User: The target is a tetratricopeptide repeat protein from Rotaria sordida.

Target sequence: MMYFNLARLYYRQENWTTALQIFQKSLNMVFEQDQQHPQLAEICNCLGLTYAHRKDCLKAEHYHRLDVEGAEKILPYDHPDLQRYQYQLEITLLQLNRIGIQHS

Starting nanobody: DVQLVESGGGSVQAGGSLRLSCAASGKTSDLKVMGWFRQAPGKEREGVAAGVPSDGKTYYADSVKGRFTVSLDNAENTVYLQMNSLKPEDTALYYCAAVEHYLRYYLKASGYLYWGQGTQVTVSS

The predicted pose of the binder on its target:
Amino acid sequence: MMYFNLARLYYRQENWTTALQIFQKSLNMVFEQDQQHPQLAEICNCLGLTYAHRKDCLKAEHYHRLDVEGAEKILPYDHPDLQRYQYQLEITLLQLNRIGIQHS
Amino acid sequence: DVQLVESGGGSVQAGGSLRLSCAASGKTSDLKVMGWFRQAPGKEREGVAAGVPSDGKTYYADSVKGRFTVSLDNAENTVYLQMNSLKPEDTALYYCAAVEHYLRYYLKASGYLYWGQGTQVTVSS
Repeated sequence: MMYFNLARLYYRQENWTTALQIFQKSLNMVFEQDQQHPQLAEICNCLGLTYAHRKDCLKAEHYHRLDVEGAEKILPYDHPDLQRYQYQLEITLLQLNRIGIQHS
Repeated sequence: DVQLVESGGGSVQAGGSLRLSCAASGKTSDLKVMGWFRQAPGKEREGVAAGVPSDGKTYYADSVKGRFTVSLDNAENTVYLQMNSLKPEDTALYYCAAVEHYLRYYLKASGYLYWGQGTQVTVSS
């Protein structure tokens, strides 16, 4: 929790490099506590959004796939957060196709 | 970014042994999980084994438990797969994979970000 809020502060300041480092730390710490923790999907979503700002669409795709996979196990199919995650994954996939990069 | 290079594949008679190596280079200090996958022609890629450098925990597919051992050399950023008592059904292209975060499912390919090119293992009867 503490690292997540700090990372969001740097994200709002458009300090993408620092935000990524702290979001990644938060992800691993929460994962060690509980691999089913509901915050995991939102941390992955923030990582995906931040990598997109850095124009790293392949890593953005990776984390957005994880946020959808995590949320699907916890949230009902019509939950607004899941729908938001799915939409953001769709946008990322369209961006990859537009620039001709194929995910591995 | 991280690059992975597998080696050690080859042909062996059933009951034999092979040892695969995967050397990681680049930004390897952030890696949290390394694993081995395999794909036979016409089949889906499947997880074989995985290891966590920080605590040494290992994970194995049921089909290889007791026969395969994954080990990690953190100083050399290298993961190994010791394959004993090989069977013809172990014939496949073996891939090394890695990622910078922990996983819910260590043998699921979708959780891994970095992939090697693969090394062929052929086990004849």

Advisor: All structures and binding outcomes here are computed predictions rather than measurements.

User: With each chain numbered sequentially, the first trial is S110→I in the binder's CDR3, where serine hydrogen-bonds to target E69. What happens?

Advisor: The substitution is expected to enhance affinity, and this design becomes the incumbent. Isoleucine rests against target R65, L66 and E69, and that nonpolar contact along the helix probably outweighs the lost hydrogen bond.

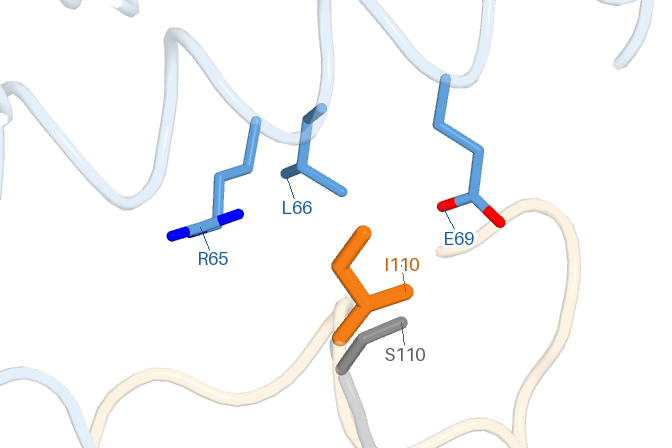
S110→I beside target R65, L66 and E69, with the old side chain gray, the new one orange and target residues blue. These views use one predicted model apiece and draw its polar contacts as dashes; some don't hold up in repeat predictions, and the text doesn't count them.

User: Binder Y102 lies against target N28, F31 and E32, hydrogen-bonding to N28 and E32. What about Y102→H?

Advisor: The modelled interaction gets weaker. Histidine keeps these contacts, but binder E100 loses its backbone hydrogen bond to target N28. The smaller ring may support the loop less well.

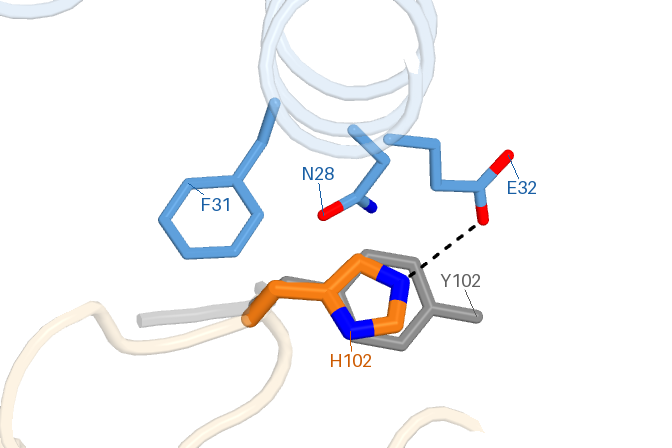
Y102→H with target N28, F31 and E32.

User: Binder G111 only grazes target H62 and L66. How does G111→Y fare?

Advisor: It is expected to reduce affinity sharply. Tyrosine meets target L66 and hydrogen-bonds to E69, but binder I110 loses contact with both. The ring seems to crowd out its neighbor.

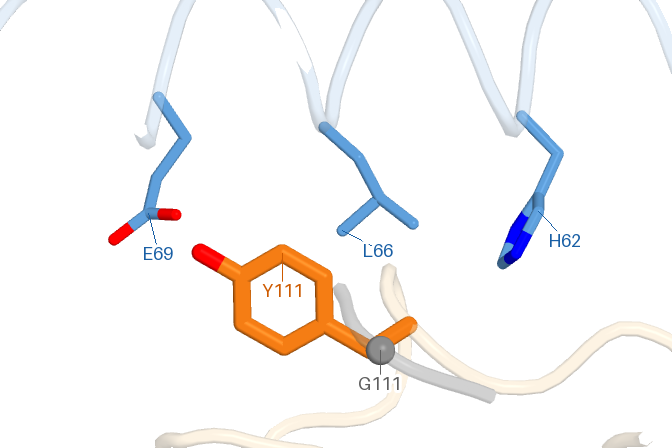
G111→Y with target H62, L66 and E69.

User: What about K32→N in CDR1 together with Y102→M? Both original residues touch target N28, and the tyrosine also reaches F31 and E32.

Advisor: The modelled interaction gets much weaker, and the binder shifts. The asparagine meets target F31, while methionine only skims F31 and L66. Hydrogen bonds to target N28, E32, Q36 and H62 disappear. Losing the tyrosine may unseat the loop, though either substitution could contribute.

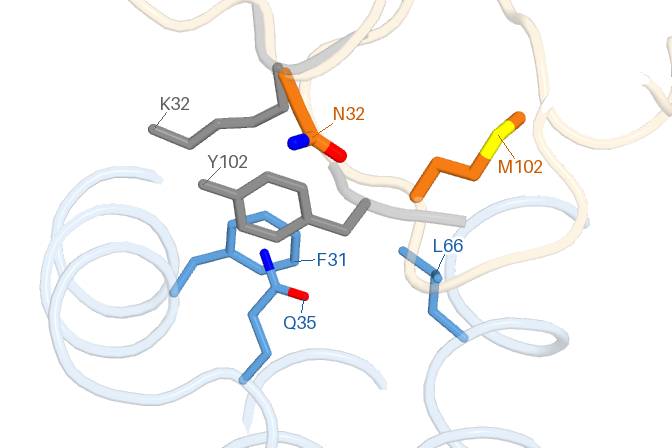
Y102→M and K32→N near target F31, Q35 and L66, with the old binder laid onto the new pose.

User: Binder Y105 leans on target K73. What does Y105→F do?

Advisor: It is expected to reduce affinity. Phenylalanine still leans on K73, so the contacts don't explain the preference for a hydroxyl.

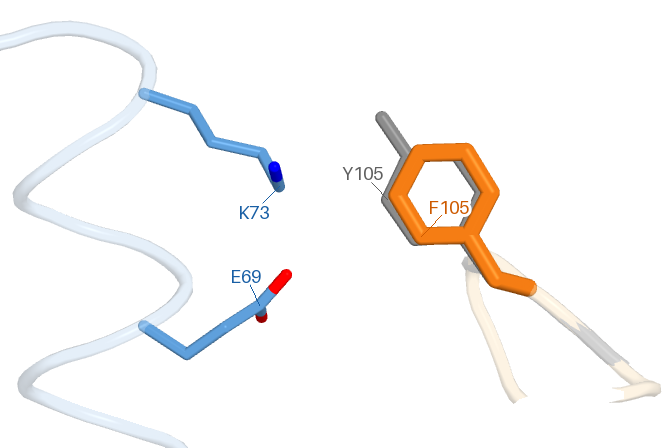
Y105→F with target E69 and K73.

User: Next, Y102→N comes with Y112→L. The first tyrosine covers target N28, F31 and E32, while the second brushes H62. What follows?

Advisor: Predicted affinity falls steeply, and the binder cannot be placed reliably enough to describe new contacts. Removing Y102 is a plausible cause, but the trial doesn't separate the two substitutions.

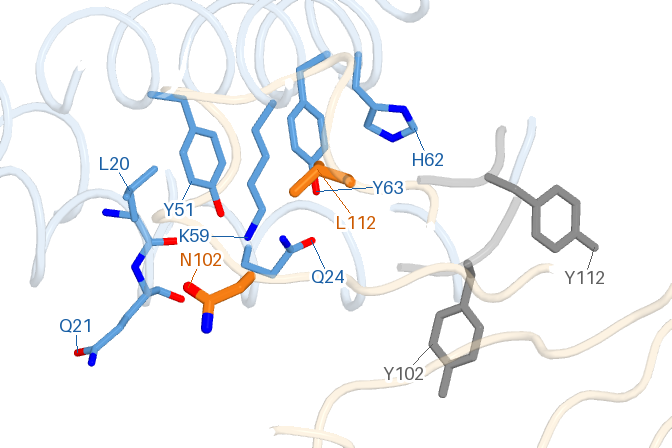
Y102→N and Y112→L laid onto the earlier pose, with target residues including Q24, K59, H62 and Y63.

User: Binder Y114 hydrogen-bonds to target K59. And Y114→N?

Advisor: The modelled interaction becomes far weaker, with no dependable bound arrangement. Asparagine may be too short to reach the lysine, and the ring may also brace the end of CDR3.

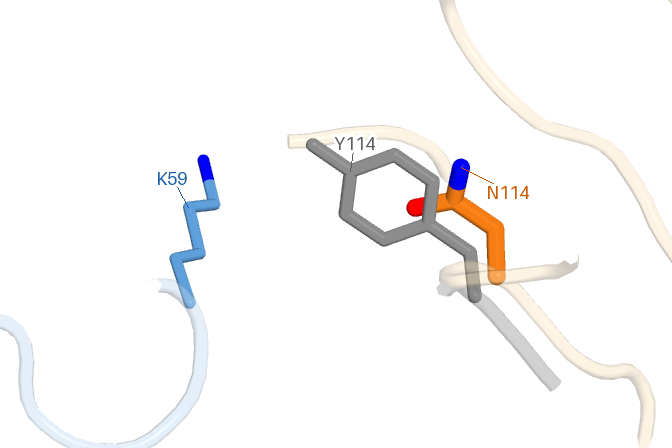
Y114→N with target K59.

User: Binder L113 sits against target K59 and H62. What comes of L113→F?

Advisor: The modelled interaction gets stronger, and F113 joins I110 in the incumbent. Phenylalanine keeps both contacts and adds target L58, suggesting that its broader face covers this helix better. Binder E100 and R104 gain backbone hydrogen bonds to target Q24 and Q35, respectively, although binder D1 loses its salt bridge to K59.

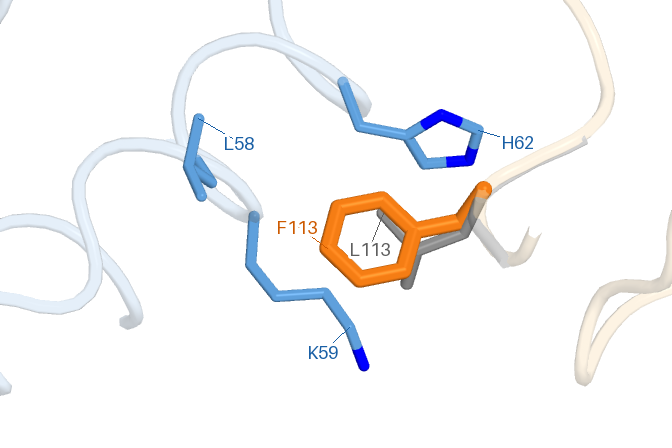
L113→F with target L58, K59 and H62.

User: Binder R104 hydrogen-bonds to target Q35 and Q36 and touches K73. How about R104→T?

Advisor: Predicted affinity is about the same, so the incumbent stays. Threonine makes no lasting target contact, which suggests that arginine's contacts bring little net benefit.

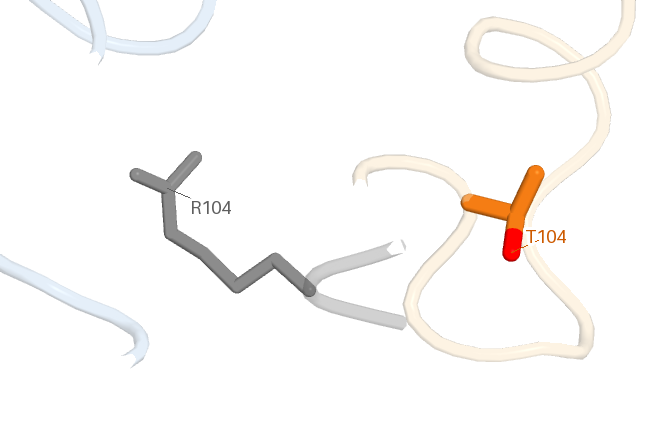
R104→T, with the old binder laid onto the new pose.

User: Suppose Y102→D is paired with I110→L. The tyrosine contacts target N28, F31 and E32, and the isoleucine R65, L66 and E69.

Advisor: The pair is expected to reduce affinity. Aspartate hardly reaches target F31, and leucine loses R65. Binder L103 and R104 settle against F31, but binder H101 leaves target L27. A negative charge near target E32 may be unfavorable, though leucine's different shape could also matter.

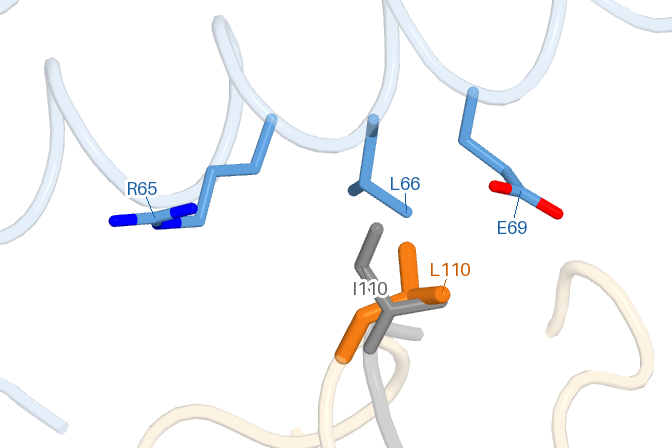
I110→L with target R65, L66 and E69.

User: What if R104→G removes the arginine that contacts target Q35, Q36 and K73?

Advisor: The modelled interaction is essentially unchanged, and the incumbent stands. Glycine just grazes target F31, while binder L103 gains contact with target L27, F31 and L66. That may offset the losses, which include binder Y102's hold on target E32.

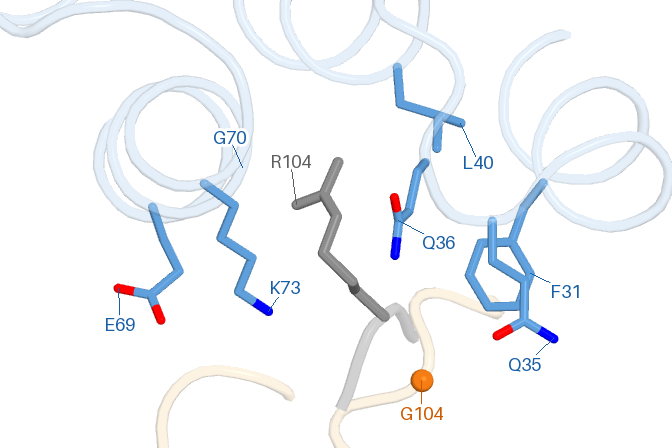
R104→G with target residues including F31, Q35, Q36 and K73.

User: How does Y114→W do, given the tyrosine's hydrogen bond to target K59?

Advisor: Expected affinity drops. Tryptophan scarcely touches K59, and the bond is gone. Together with the asparagine result, this suggests that the site suits a ring carrying a well-placed hydroxyl.

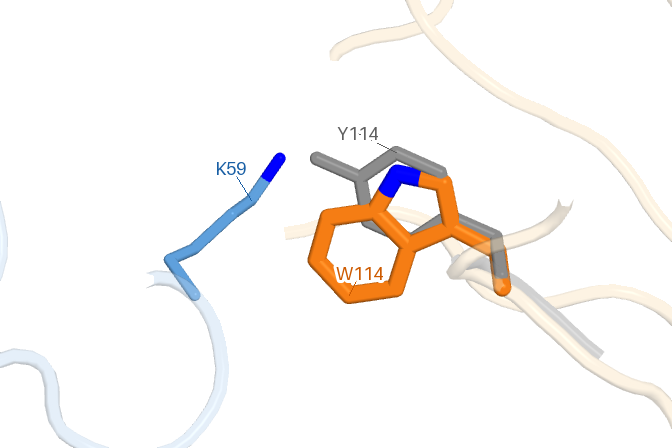
Y114→W with target K59.

User: And G111→E, at the glycine that lightly touches target H62 and L66?

Advisor: The modelled interaction gets much weaker. Glutamate adds no firm contact, and hydrogen bonds from binder Y102 to target E32 and binder R104 to target Q35 vanish. Since tyrosine also fares poorly here, the loop may need glycine's small size or backbone freedom.

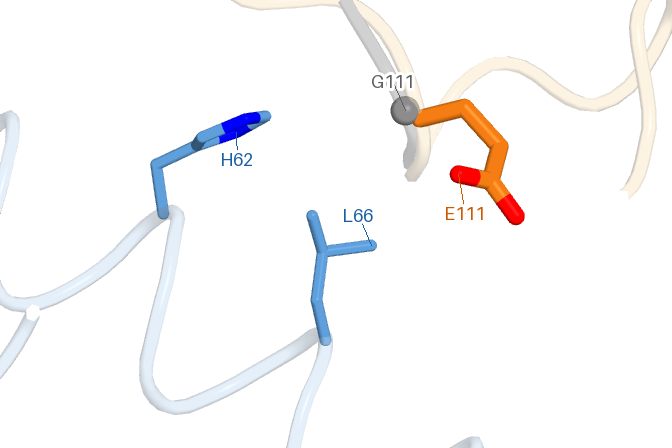
G111→E with target H62 and L66.

User: What about L103→G with R104→Y? The leucine skims target F31 and Q35, while the arginine contacts Q35, Q36 and K73.

Advisor: Together they are expected to enhance affinity, and both enter the incumbent. Tyrosine nestles among target F31, L40, G70 and K73, and both new residues make backbone hydrogen bonds to Q35, although binder I110 loses target L66. The ring probably fills a partly hydrophobic patch while glycine lets the loop adjust, but neither substitution is tested alone.

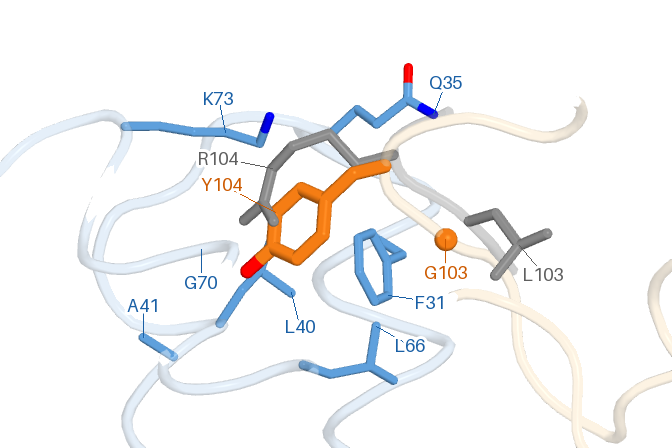
R104→Y and L103→G with target residues including F31, Q35, L40, G70 and K73.

User: Binder L31 in CDR1 has no persistent target contact. Does L31→I matter?

Advisor: Predicted affinity hardly moves, and the incumbent keeps leucine. Isoleucine also stays clear of the target, which probably explains the tolerance.

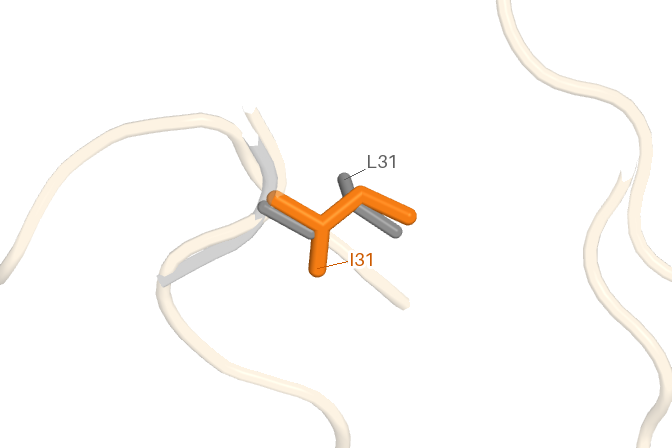
L31→I in the binder.

User: Binder A109 in CDR3 also lacks a stable target contact. What about A109→P?

Advisor: The modelled interaction is about as strong as before, so alanine stays. Proline finds no partner either, and the loop apparently accommodates its rigidity.

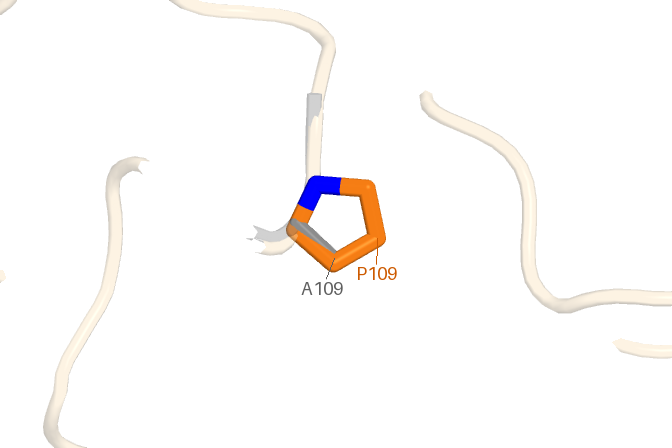
A109→P in the binder.

User: How do Y104→Q and Y106→F fare together? Binder Y104 sits among target F31, L40, G70 and K73, and binder Y106 brushes Q35.

Advisor: They are expected to reduce affinity. Glutamine hydrogen-bonds to target Q36 and the backbone of Q35 but gives up the ring's packing, while phenylalanine makes no lasting contact. Binder E100 and G103 also lose backbone hydrogen bonds. The missing ring at 104 is a likely cause, though the effects aren't separated.

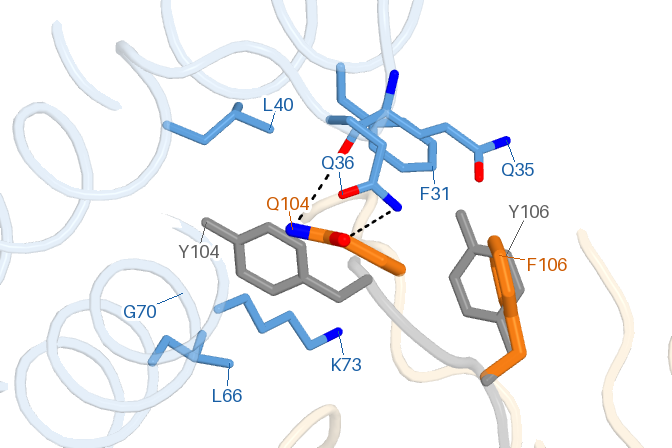
Y104→Q and Y106→F with target residues including F31, Q35, Q36, L40 and K73.

User: Which design comes out best overall?

Advisor: The incumbent carrying L103→G, R104→Y, S110→I and L113→F, whose modelled interaction is far stronger than the starting design's.

Final sequence: DVQLVESGGGSVQAGGSLRLSCAASGKTSDLKVMGWFRQAPGKEREGVAAGVPSDGKTYYADSVKGRFTVSLDNAENTVYLQMNSLKPEDTALYYCAAVEHYGYYYLKAIGYFYWGQGTQVTVSS

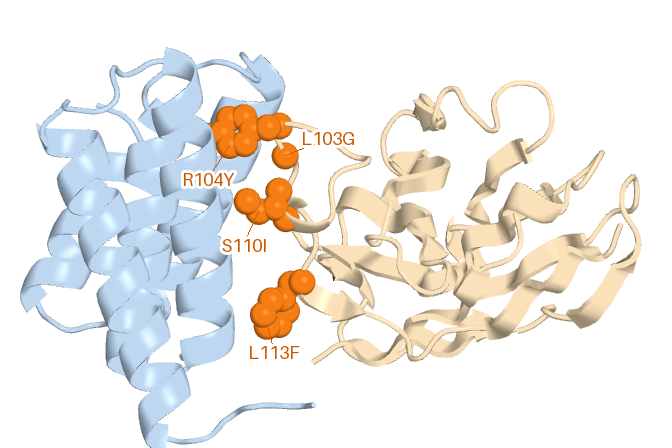
The final complex, with the target pale blue, the binder pale orange and side chains that differ from the start as orange spheres.

User: What does this target want from a binder?

Advisor: The predictions favor a CDR3 that lays aromatic and nonpolar side chains across the target's helices. That means Y102 against target N28, F31 and E32; Y104, accompanied by G103, among target F31, L40, G70 and K73; I110 against target R65 and E69; and F113 over target L58, K59 and H62. Even charged target residues offer carbon-rich stretches for this packing.

Polar contacts complete the modelled interface. Binder H101, Y105 and Y114 hydrogen-bond to target H62, K73 and K59, respectively, while binder E100 and K108 form salt bridges with target K59 and E69. The loop's backbone bonds to target N28 and Q35.

The predictions favor keeping the binder's tyrosines at 102, 105 and 114, where even other aromatic residues fall short, and avoiding bulky or acidic replacements for G111. A new contact appears to be worth little if it dislodges those around it.